# Mutations in a nanobody designed against TusD

The target is the sulfurtransferase complex subunit TusD from Buchnera aphidicola.

Target sequence: MKFTIIVSSGIEKQGLISAYLFSYHLLKLKHKLIGVFFYSEGVLNSNSMILKKEKKLDVICKWEFLSNKFHFPLHICSNAGLRKGILSNVDAGILGFQEGNLRNSFQYSGLSEWFALVSKCDRMIHF

Starting nanobody, numbered sequentially along the chain: QVQLVESGGGLVQSGDSLRLSCTASGRTSSIIMMGWYRQAPGKRRELVADIFRSGITLYADSVKGRFTISRDNTKDTVYLQMNSLKPEDTAVYYCNAIDIDYLPEYWGKGTQVTVSS

All structures and effects on binding described here come from calculation rather than experiment.

## Round 1: D50Y

The binder's D50, in CDR2, lies against target H25 and hydrogen bonds to it. The mutation D50Y is predicted to weaken binding greatly, and the starting sequence remains the working design. The variant has no reliably modelled pose, so its contacts are unknown. The long, hydroxyl-tipped ring of tyrosine may fit poorly beside H25.

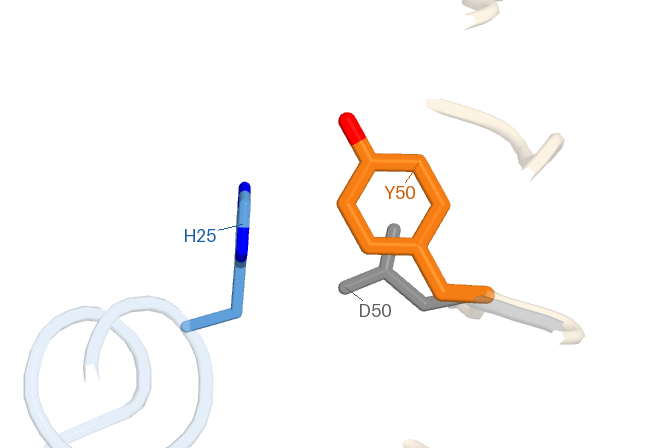
D50Y beside target H25, with the old side chain in gray, the new one in orange and target residues in blue. Here and below, any dashes link polar atoms that lie close in one sampled model; the text follows the consensus of the predictions, so the two can differ.

## Round 2: F52S

F52 in CDR2 rests on L21 and F22, hydrophobic residues of a target helix. F52S is strongly disfavored by the calculation and is dropped. No dependable placement of the binder emerges. Serine is small and polar, and probably cannot cover the nonpolar patch as the ring does.

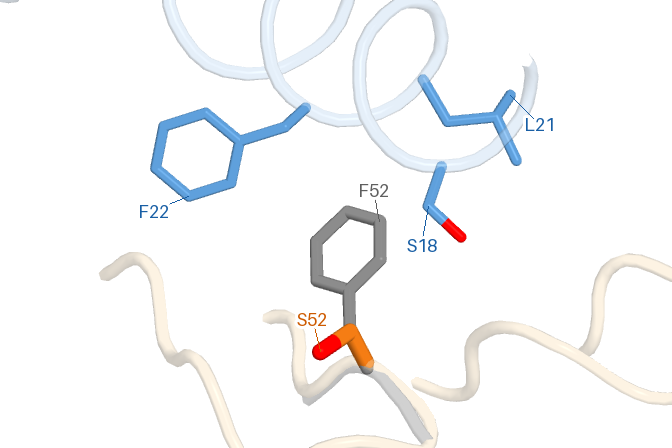
F52S, laid onto the earlier design's pose, with target S18, L21 and F22.

## Round 3: D50Q and L58F

D50Q replaces the hydrogen bond partner of target H25, while L58F replaces a CDR2 leucine nestled among target F3, F22, H25, L26 and L29. The double mutant is predicted to bind far worse, and neither mutation is kept. Its pose is uncertain. Phenylalanine could crowd the leucine's site, or glutamine could suit H25 poorly, but the two effects cannot be separated.

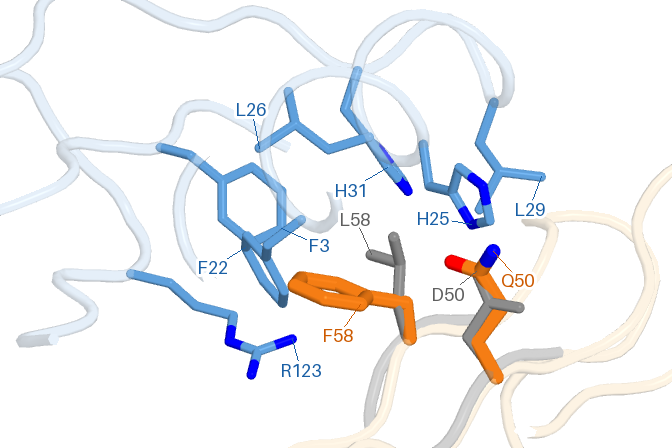
D50Q and L58F, laid onto the earlier design's pose, with target F3, F22, H25, L26, L29, H31 and R123.

## Round 4: I56S

The binder's I56, also in CDR2, touches target F22, I125 and F127. I56S is predicted to impair binding, so isoleucine stays. Of those partners, serine reaches only F22, and the binder's L58 also loses contact with target L29. This nonpolar patch seems better served by a larger hydrophobic side chain.

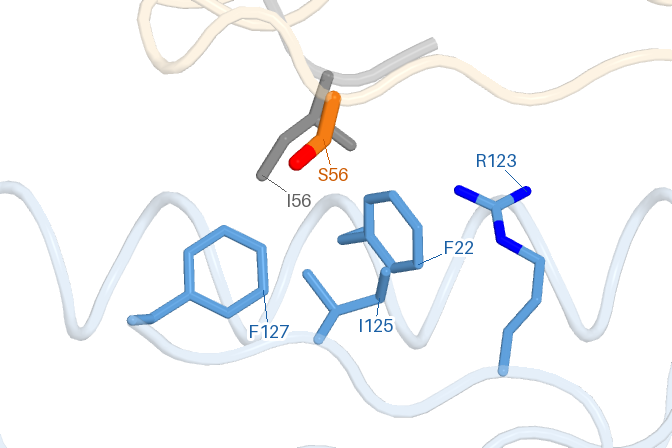
I56S with target F22, R123, I125 and F127.

## Round 5: I100V

In CDR3, I100 sits against target Q14 and I17. I100V leaves predicted binding essentially unchanged and is not adopted. Valine keeps both partners, suggesting that isoleucine's extra carbon matters little. Elsewhere in the binder, R53 gains a hydrogen bond to target Q14, L103 reaches target I17, and I32 loses contact with Q14.

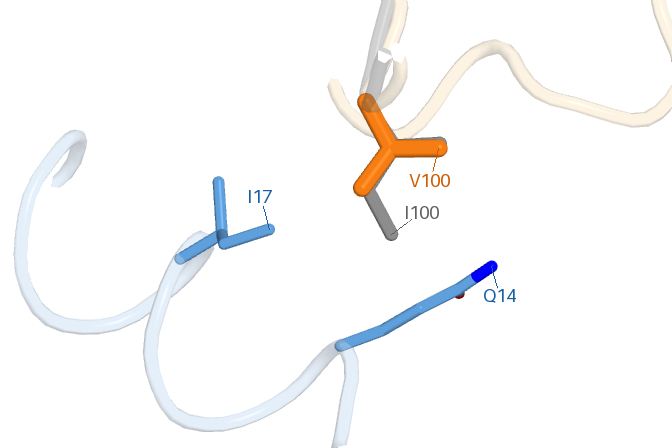
I100V with target Q14 and I17.

## Round 6: F52Y

F52Y adds a hydroxyl to the binder ring that covers target L21 and F22. The calculation neither favors nor disfavors it, and phenylalanine is retained. Tyrosine preserves the packing, extends it to target S18 and hydrogen bonds to the backbone of F22. Set beside F52S, this suggests that the ring is what matters. The new bond may only repay the cost of taking the hydroxyl out of water.

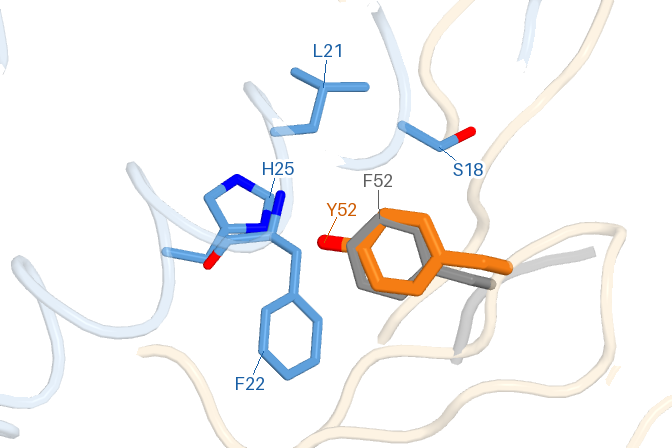
F52Y with target S18, L21, F22 and H25.

## Round 7: I100Y

I100Y puts an aromatic ring in place of the isoleucine that meets target Q14 and I17. The variant is predicted to bind about as well as the working design, which stays unchanged. Tyrosine touches the same residues, and the binder's R53 again hydrogen bonds to Q14. Since both valine and tyrosine are tolerated, position 100 probably has room around it.

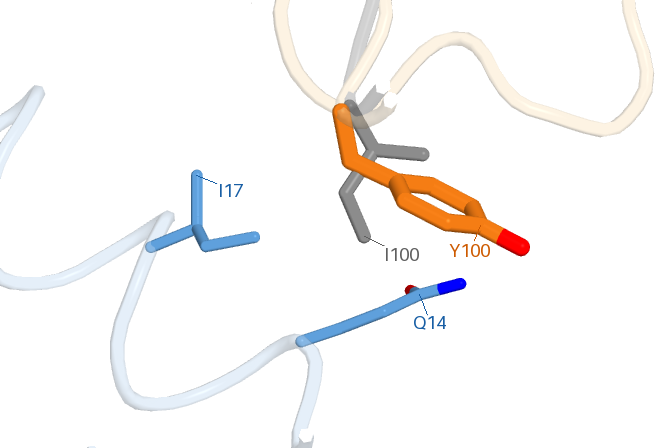
I100Y with target Q14 and I17.

## Round 8: F52I and R53Y

These mutations alter neighbors in CDR2: F52, which lies on target L21 and F22, and R53, which only grazes target Q14. The pair yields a much poorer predicted binder and is discarded. The modelled complex is too uncertain to assign contacts. A need for a flat ring at position 52 would agree with the serine and tyrosine results, although R53Y may also be responsible.

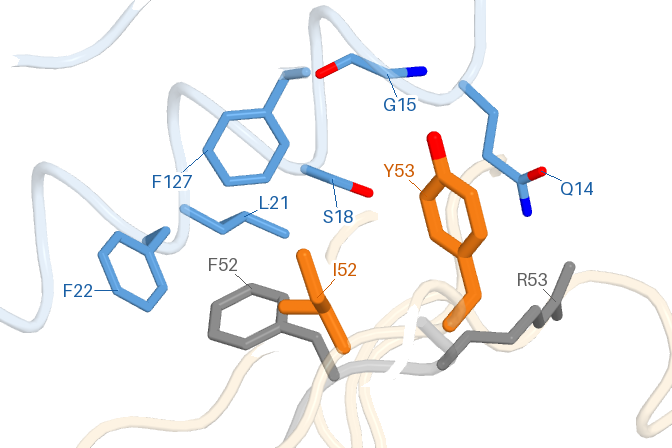
F52I and R53Y with target Q14, G15, S18, L21, F22 and F127.

## Round 9: Y59W

Y59 in CDR2 makes a hydrogen bond to target H31 through its backbone. Y59W is predicted to strengthen binding and enters the working design. The backbone bond persists, and tryptophan now packs against target R123. Broad aromatic rings pair well with arginine side chains, which may account for the gain.

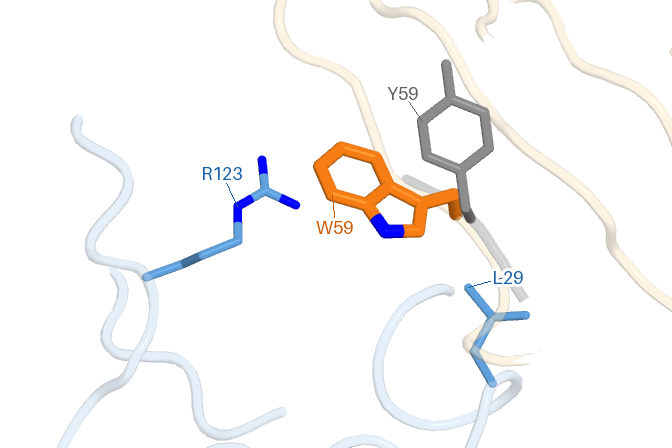
Y59W with target L29 and R123.

## Round 10: L58V

L58V shortens the binder leucine surrounded by target F3, F22, H25, L26 and L29. Predicted binding weakens sharply, and the mutation is rejected. The calculation settles on no trustworthy pose. Valine branches close to the backbone and probably cannot reach far enough to fill the site. Together with the less clear-cut L58F result, this points to a preference for leucine's shape.

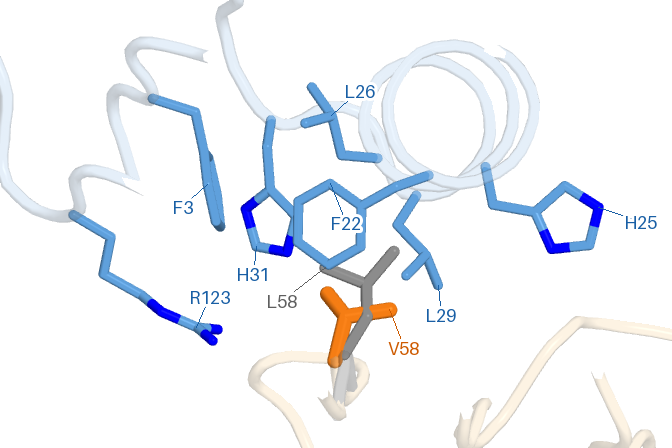
L58V with target F3, F22, H25, L26, L29, H31 and R123.

## Round 11: Y102R

In the working design, Y102 of CDR3 leans on target K55 and K56. Y102R is favored by the calculation and is carried forward alongside Y59W. Arginine only brushes target K55 and L57, so the modelled contacts do not explain the improvement.

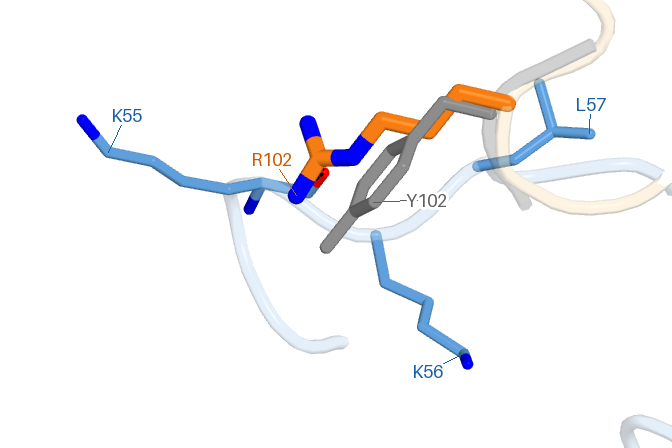
Y102R with target K55, K56 and L57.

## Round 12: T57L

The binder's T57, in CDR2, hydrogen bonds through its backbone to target R123. T57L makes no appreciable difference to predicted binding, and threonine stays. Leucine keeps the same bond and adds no contact. The side chain likely matters little because the interaction belongs to the main chain.

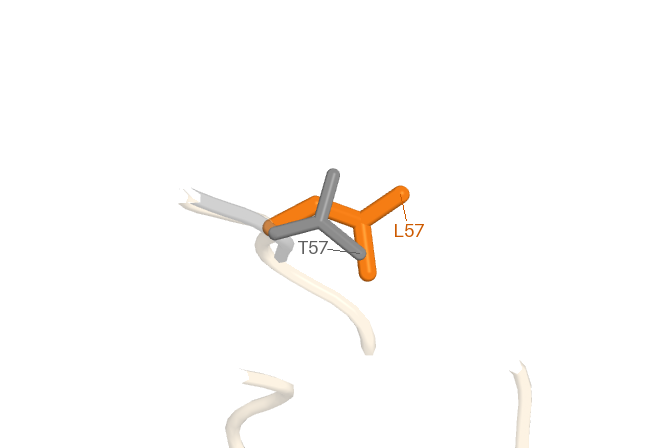
T57L, with no target residue close enough to be drawn.

## Round 13: D50F and P104D

D50F removes the binder's aspartate hydrogen bond to target H25, and P104D replaces a CDR3 proline that has no consistent contact with the target. Together they are predicted to improve binding, and both join the working design.

F50 packs against target F22, H25 and L29, while D104 forms a salt bridge with target K56. The binder's R102 now makes a salt bridge with target E54 and a backbone hydrogen bond to K56. CDR2 contacts also shift: L58 trades target F22 for H31, I56 leaves target I125, and T57 loses its bond to target R123.

Both hydrophobic packing and complementary charges could contribute, and neither mutation is tested alone. The contrast with D50Y may mean that the site cannot accommodate tyrosine's hydroxyl, though that mutation was made in a different background.

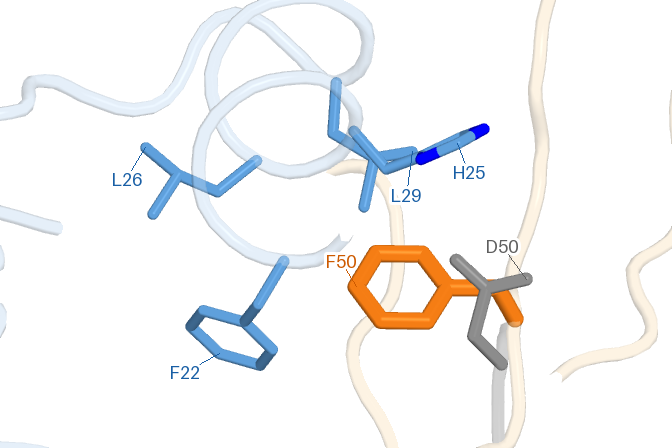
D50F with target F22, H25, L26 and L29.

## Round 14: I100L and D104V

Within CDR3, I100L changes the residue touching target Q14 and I17, and D104V changes the one paired with target K56. This combination is predicted to bind worse and is not retained. L100 keeps both contacts, but V104 has no stable partner. The binder's R102 also loses its bonds to target E54 and K56, and L103 parts from target L57. Given the earlier tolerance at position 100, loss of the aspartate is the likelier cause, although it is not isolated here.

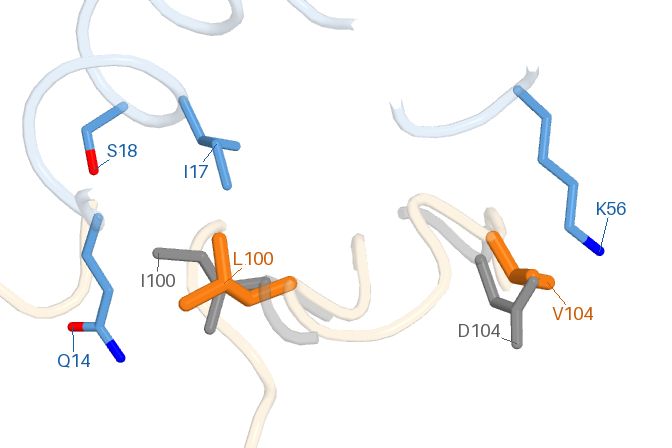
I100L and D104V with target Q14, I17, S18 and K56.

## Round 15: F50W

F50W enlarges the binder ring lying on target F22, H25 and L29. It is predicted to impair binding severely, so phenylalanine stays. Tryptophan touches only H25. The framework residues Y37 and L47 lose their hold on target K28, and L58 moves from target H31 back to F22. The binder's I56 and T57 regain target I125 and R123, evidently without compensating. As with tyrosine, the side chain may be too large for the space, here shifting neighboring contacts.

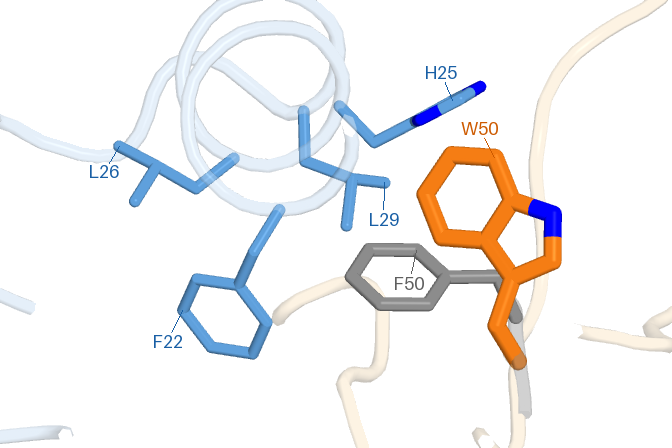
F50W with target F22, H25, L26 and L29.

## The resulting design

The best design overall is that of round 13, carrying D50F, Y59W, Y102R and P104D. It is a far better predicted binder than the starting nanobody, and its interface is modelled with confidence.

Final sequence: QVQLVESGGGLVQSGDSLRLSCTASGRTSSIIMMGWYRQAPGKRRELVAFIFRSGITLWADSVKGRFTISRDNTKDTVYLQMNSLKPEDTAVYYCNAIDIDRLDEYWGKGTQVTVSS

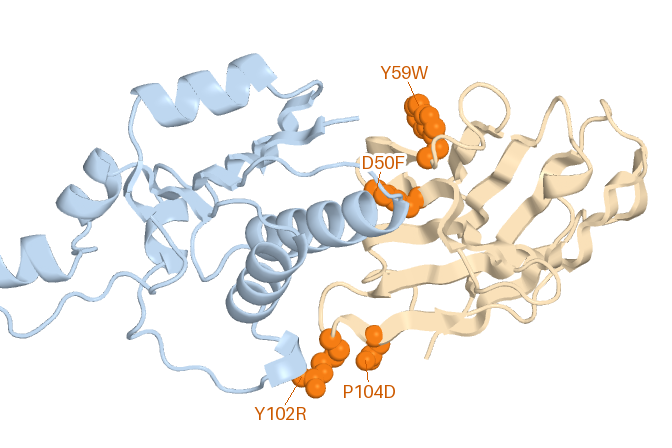
The whole final complex, with the target in pale blue, the binder in pale orange and the side chains that differ from the start as orange spheres.

## What the predictions favor against TusD

The predictions favor hydrophobic side chains of well-matched size along the target's helical surface from Q14 to L29. In the binder, that means phenylalanine or tyrosine at 52 over target L21 and F22, leucine at 58 among target F3, L26, L29 and H31, and isoleucine rather than serine at 56. Phenylalanine at 50, against target H25, is favored in combination with D104. The binder's M33, Y37, L47, I98 and L103 also contact this surface but are untested.

Tryptophan is preferred to tyrosine at binder position 59, although its packing on target R123 is not seen in the final model. In CDR3, the calculation favors charges that complement the target, with R102 facing E54 and D104 facing K56. Binder positions 57 and 100 tolerate substitution, with no predicted gain.

The changes to avoid are tyrosine or tryptophan at 50, serine at 52 or 56, valine at 58 and, less certainly, loss of the negative charge at 104. The pairs D50Q with L58F and F52I with R53Y are also strongly disfavored.